The target was a RimI-like ribosomal protein S18 acetylase from Allobranchiibius, possibly a single domain of the enzyme.

Target sequence: MIRERRQQDLDLLCEIAAALDVAPSSMSGTDPRAWLERDAVELAWVYDMAPVHVAPTTNVVGHVQLYRPTEASSIPALAVCTGRPAGALLAIGRFLIKPQAHDYGIARHLLKQSRSYIQRQGKTAVLDLNANSYLTAEFCEKYGFVDLPCEDPAVAPMIYVG

The site lay mainly on the strands and loops near the target's C-terminus, with helices alongside. The binder was a 117-residue nanobody, numbered sequentially along its chain rather than by an antibody scheme.

Starting design: QVQLAESGGGLVQPGGSLRLSCSASGGTSGLRNDGWYRQAPGKQRELVASIVSNSPTYTNYADSVKGRFTISRDNVEKRVYLEMNNLKPEDTAVYYCNALQSGKHYWGQGTQVTVSS

The two are predicted to dock like this:
Amino acid sequence: MIRERRQQDLDLLCEIAAALDVAPSSMSGTDPRAWLERDAVELAWVYDMAPVHVAPTTNVVGHVQLYRPTEASSIPALAVCTGRPAGALLAIGRFLIKPQAHDYGIARHLLKQSRSYIQRQGKTAVLDLNANSYLTAEFCEKYGFVDLPCEDPAVAPMIYVG
Amino acid sequence: QVQLAESGGGLVQPGGSLRLSCSASGGTSGLRNDGWYRQAPGKQRELVASIVSNSPTYTNYADSVKGRFTISRDNVEKRVYLEMNNLKPEDTAVYYCNALQSGKHYWGQGTQVTVSS
């Protein structure tokens, strides 16, 4: 089930990030912890498959975080590509799926949860494919995102339009 | 395979207006992100305007054309337009229609716009 990320989840998330076959390009040259903590976090969720009646165990197999625009992140580039103020946006980032985990719709649920939350905040959901693992343009298009042109080749932006 | 075709280019005096049109045919059922790029001799191709055609509609413009150019889309005719007003000699370029889908750019063959006395 999806739950808020806890501080103790970060070590496991670093292991997941380090084990990716294809790391997000924004993580290149950066240790996983620094990458996860680079931007101010609005909210972060994990997908925990631990049995609810077996405590205190965890089985985190997925992650997503939402972040507000900062000058130290890719959000200013996303704002330029959308033509919108950075304050009108929330970005979906640090999307992770544990390698070899059987995907029971984990990515779909995390993406839908994120866009629904952002819309309830009265904001526009954006993402940079290069700041996320697992997500492809084709996958995100199924869930209402479209590509945006961007002059910065390090940024592959998408915006939710329904 | 998506094929894009531009029309509407030509020679115009400074201060004049042109309307470019782009049509799509081929293997795509719809264009969701469309744009116009231009390339002047000796310069790199640059984005002029882009439009994401759904509710809500998103448009973006290069600073050099803001307030003078308007991008729009006719969803019934599947056409994208660039209305260019108050043209200047520095707008002289080959203008290319572009569709961006699934991380891939599709390009037209280009139409020449020349702004000269």

All structures and binding effects here were a prediction model's estimates, presumably reasonable but never measured. Each mutant was built from and compared with the parent, the best design up to that point.

The first mutant was Ser55→Pro/Leu100→Phe/Ser102→Tyr. In CDR2, Ser55 had grazed target Val161. In CDR3, Leu100 had rested on target Asp147, Leu148 and Pro149, while Ser102 hydrogen-bonded to target Glu141 and Asp147. The prediction was a regression from the parent. The mutant could not be placed reliably on the target. Crowding by the two aromatic rings was possible, but no edit was isolated.

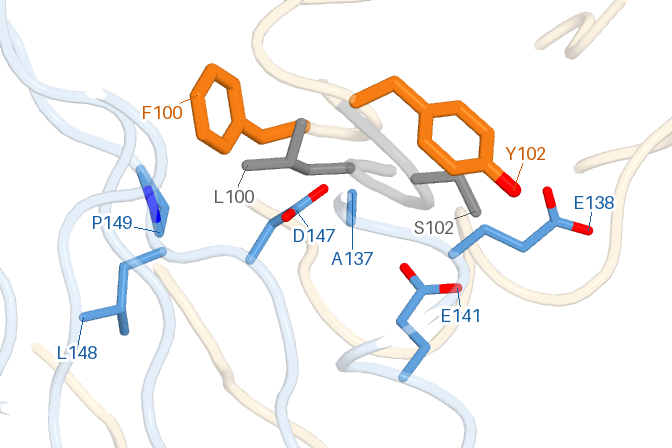
Ser102→Tyr and Leu100→Phe are shown near target Glu141, Asp147, Leu148 and Pro149, with old side chains in gray, new ones in orange and target residues in blue. Each close-up shows one of several predicted models, with close polar atoms joined by dashes; some don't hold up in repeat predictions, and the text doesn't count them.

Val52→Leu/Asn54→Gly/Gln101→Lys changed a CDR2 valine seated on target Val146 and Val161, plus two marginal contacts: Asn54 near target Val161, and Gln101 near target Glu141 and Asp147. The computed binding verdict was unfavorable. No dependable complex emerged to show which edit was responsible.

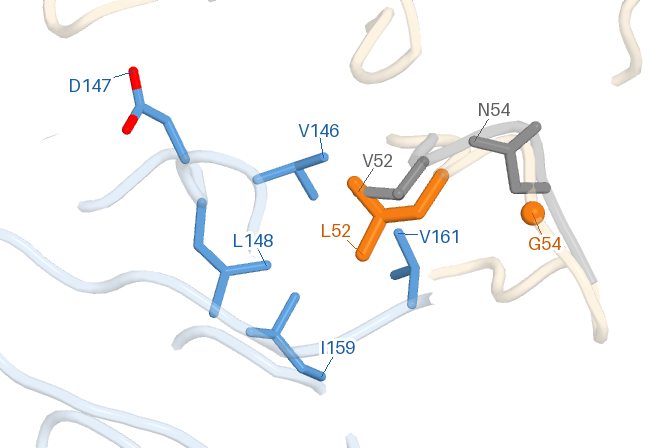
Val52→Leu and Asn54→Gly are shown with target Val146, Ile159 and Val161.

In Asn33→Phe/Val52→Trp/Leu100→Thr, the CDR1 asparagine had hydrogen-bonded to the backbone of target Asp147, with Val52 and Leu100 making nonpolar contacts nearby. In silico, affinity declined relative to the parent. The binding geometry was uncertain, though the aromatics may have been too large for this stretch of strand.

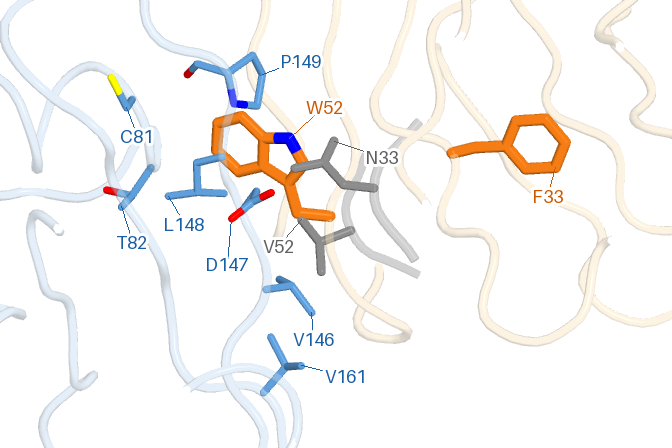
Val52→Trp and Asn33→Phe are laid onto the parent's pose beside target Val146, Asp147, Pro149 and Val161.

Gly103→Thr added a side chain where the CDR3 backbone had hydrogen-bonded to target Asp147. The modelled consequence for complex formation was a loss. There were no trustworthy contacts to inspect, but branching so near the backbone might have disturbed the loop.

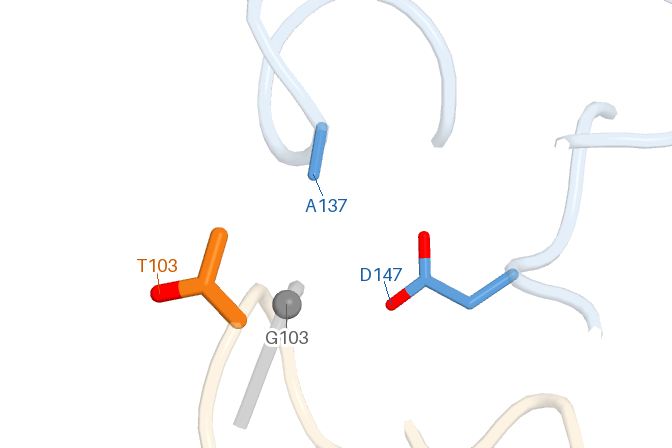
Gly103→Thr is overlaid on the parent's pose near target Ala137 and Asp147.

Val52→Phe/Tyr58→Ile/Leu100→Ile reshaped three hydrophobic contacts. Tyr58 in CDR2 had lain against target Arg84, Ile159 and Val161, while the other two covered target Val146 through Pro149. Predicted affinity decreased with the parent as reference. The binder found no convincing position, suggesting that hydrophobicity alone was not enough.

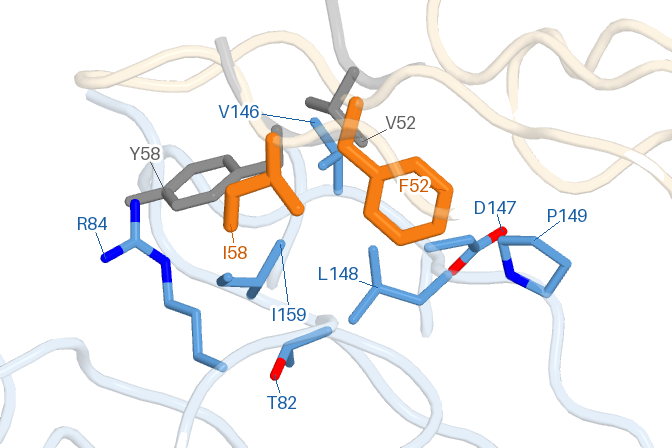
Tyr58→Ile and Val52→Phe are laid onto the parent's pose with target Arg84, Val146 and Ile159.

Ser102→His replaced the small hydroxyl side chain that had bonded to target Glu141. With this edit, affinity was expected to fall. The complex was poorly defined. As with tyrosine earlier, a ring may have been unable to reproduce serine's close polar contact.

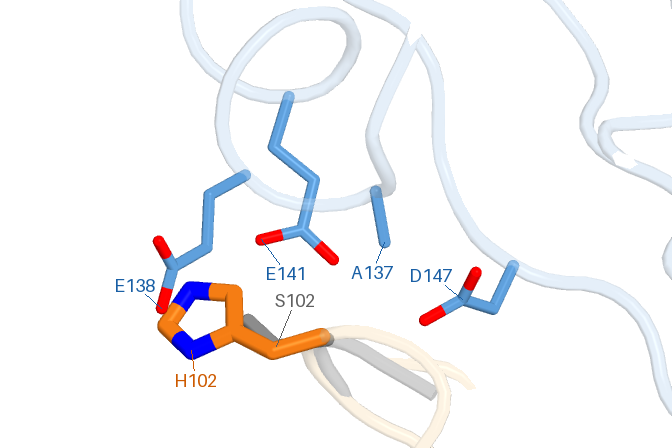
Ser102→His is shown beside target Ala137, Glu138, Glu141 and Asp147.

Tyr58→Asp put a short carboxylate in place of the ring lying on target Arg84, Ile159 and Val161. Computed binding regressed from the parent. No reliable arrangement was found. Any attraction to the arginine presumably failed to repay the lost nonpolar surface.

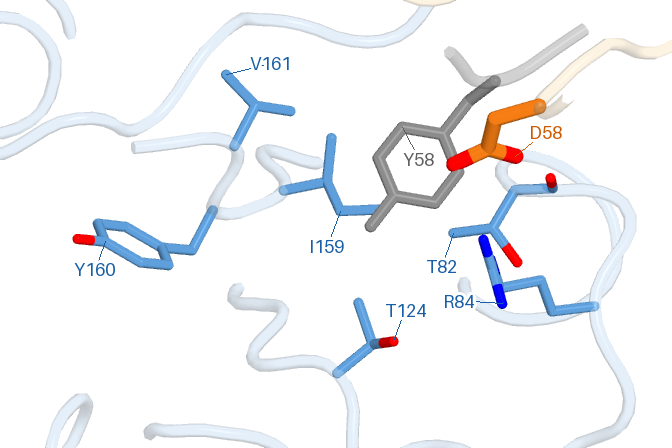
Tyr58→Asp is superimposed on the parent's pose near target Arg84, Thr124, Ile159 and Val161.

Leu100→Asn kept a similar size but introduced an amide against target Asp147, Leu148 and Pro149. The predicted verdict on binding was unfavorable. The new contacts could not be assigned, but a polar group probably suited the leucine and proline surface poorly.

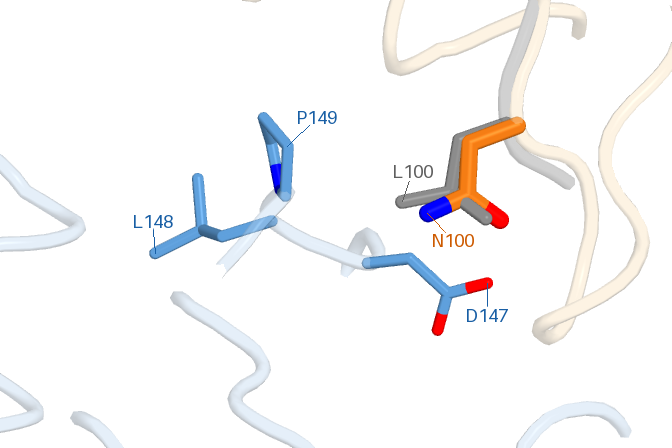
Leu100→Asn is overlaid on the parent's pose beside target Asp147, Leu148 and Pro149.

Leu100→Ser placed a smaller polar residue at that same contact. In silico, affinity declined from the parent's. Placement was again uncertain. Together with the asparagine result, this suggested that the position needed a hydrocarbon side chain.

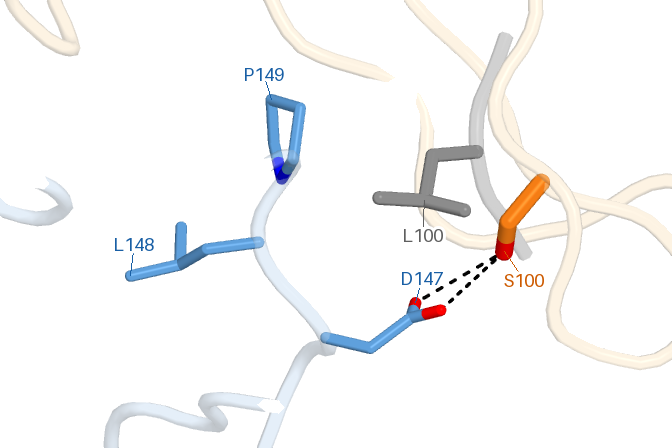
Leu100→Ser is shown with target Asp147, Leu148 and Pro149.

Asn54→Gly, now alone, removed a CDR2 side chain that had only skimmed target Val161. The modelled effect on complex formation was a large gain, and this mutant became the parent. Gly54 also made little contact, so the contacts did not explain the result. Glycine may have let the loop turn with less strain. The earlier loss with this edit therefore seemed to involve its companions, Val52→Leu, Gln101→Lys or both.

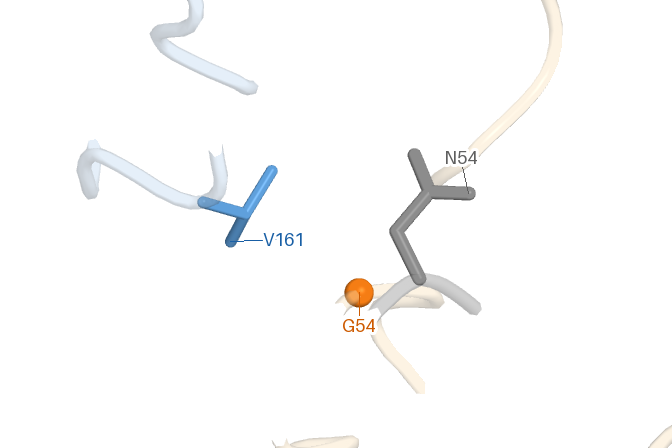
Asn54→Gly is shown next to target Val161.

Tyr58→Ile, on the Gly54 background, exchanged the ring spanning target Arg84, Ile159 and Val161 for a branched aliphatic group. Predicted affinity decreased against the parent. Ile58 retained only the Ile159 contact, apparently lacking the reach and broad face to cover the whole patch.

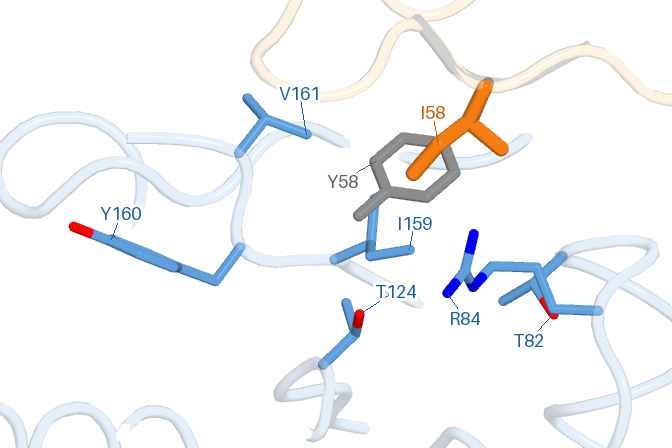
Tyr58→Ile is drawn with target Arg84, Thr124, Ile159 and Val161.

Asn33→Ala/Ser53→Ala/Leu100→Ile altered the asparagine bonded to the backbone of target Asp147, a CDR2 serine at the edge of target Val161, and the leucine over target Asp147 through Pro149. Affinity was expected to rise, and all three edits were carried forward. Ala33 and Ile100 each sat against target Asp147 and Pro149, without the former hydrogen bond or Leu148 contact, and Ala53 stayed peripheral. Binder Val52 now met target Leu148, and framework Leu47 reached target Cys150 and Glu151. A closer overall fit seemed plausible, though no single edit could be credited.

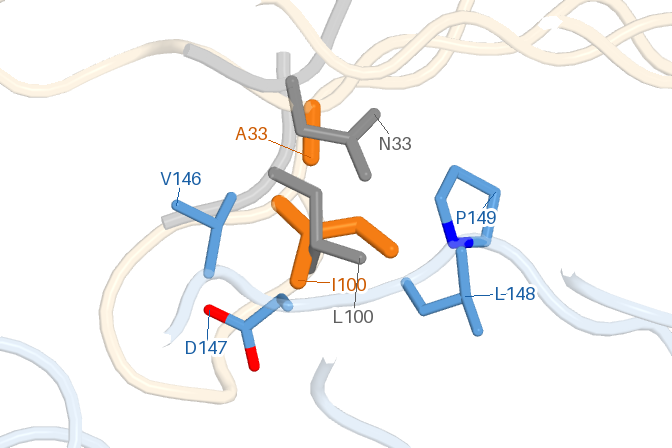
Leu100→Ile and Asn33→Ala are shown along target Val146, Asp147, Leu148 and Pro149.

Ser102→Asp put a negative charge where serine had touched target Glu138 and hydrogen-bonded to Glu141 and Asp147. The prediction was a large regression from the parent. Asp102 kept only the backbone bond to Glu141, and its carboxylate lay close to that residue's own. Repulsion probably compounded the lost bonds.

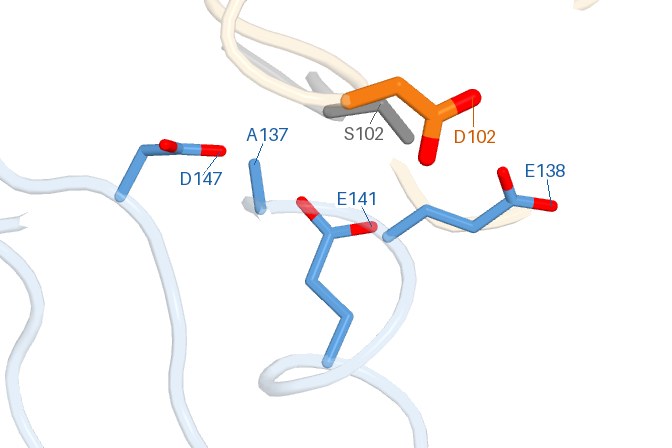
Ser102→Asp is drawn beside target Glu138, Glu141 and Asp147.

In Ala53→Ile/Pro56→Thr/Gly103→Arg, Ala53 had brushed target Val161, Pro56 in CDR2 had lacked a consistent partner, and Gly103 had bonded to target Asp147. The computed binding verdict was favorable, making this mutant the parent. Arg103 preserved the backbone bond and reached target Leu129 and Ala137, while Ile53 remained marginal. Thr56 and Ser55 both formed backbone-to-backbone hydrogen bonds with target Val161. Binder Val52 also gained contact with Val161, and binder Arg32 bonded to the backbone of target Gly162. Ala33 lost target Pro149, and Leu47 lost target Cys150. Replacing proline frees a backbone NH, which may have helped the new pairing, but the edits were not tested separately.

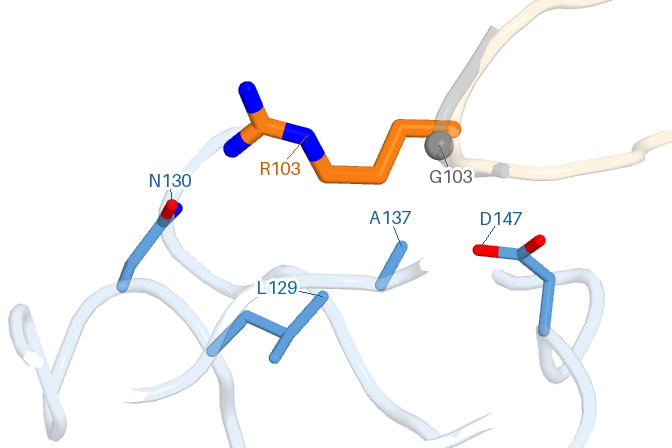
Gly103→Arg is shown with target Leu129, Asn130, Ala137 and Asp147.

Arg32→Lys/Asp34→Ser/Gly54→Pro changed the CDR1 arginine that lay on target Val146 and bonded to Gly162. Asp34 had lightly touched target Pro149, and Gly54 had grazed target Val161 and Gly162. In silico, affinity declined sharply relative to the parent. Lys32 kept the Val146 contact but lost the bond, and Ser34 stayed marginal. Pro54 pressed against target Val161, while binder Val52, Ser55 and Thr56 all lost their interactions with it. A rigid proline may have distorted CDR2, although the other edits could have contributed.

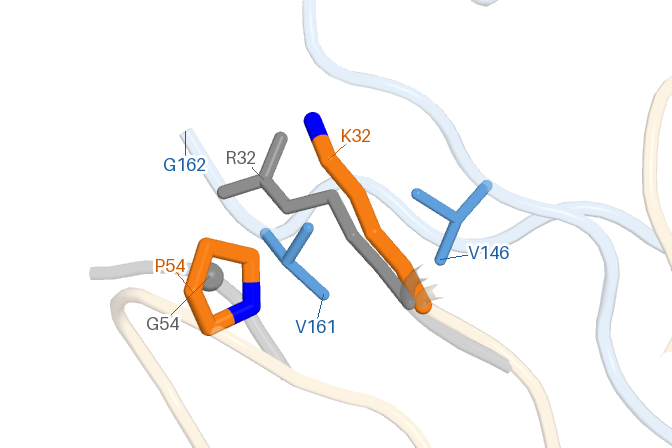
Arg32→Lys and Gly54→Pro are shown near target Val146, Val161 and Gly162.

The best design overall was thus the Ala53→Ile/Pro56→Thr/Gly103→Arg mutant, which also carried Ala33, Gly54 and Ile100. It was predicted to bind far better than the start, with a confidently modelled interface.

Final design: QVQLAESGGGLVQPGGSLRLSCSASGGTSGLRADGWYRQAPGKQRELVASIVIGSTTYTNYADSVKGRFTISRDNVEKRVYLEMNNLKPEDTAVYYCNAIQSRKHYWGQGTQVTVSS

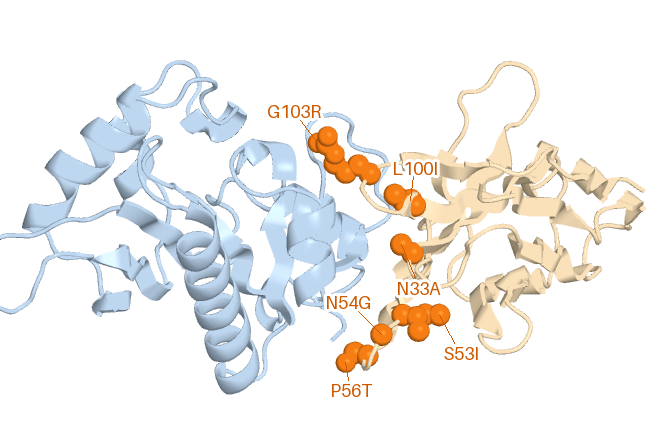
The whole final complex is shown with the target in pale blue, the binder in pale orange and side chains differing from the start as orange spheres.

The predictions favored a binder that covered the target's Val146–Pro149 stretch and Ile159/Val161 patch with well-fitted side chains: valine at binder position 52, tyrosine at 58 and isoleucine or leucine at 100. Binder Leu47, Ser50 and Asn60 supported the interface but were never varied. Glycine at 54 gave the clearest single gain, and serine at 102 was preferred beside the target's acidic residues. Ala33, Thr56 and Arg103 were favored as parts of combined edits, and the best model paired the CDR2 backbone with target Val161 while Arg32 bonded to target Gly162. The predictions argued against a ring or negative charge at 102, polar residues at 100, shorter side chains at 58 and threonine at 103. Less certainly, since they appeared only in combinations, larger residues at 52 and proline at 54 were also disfavored.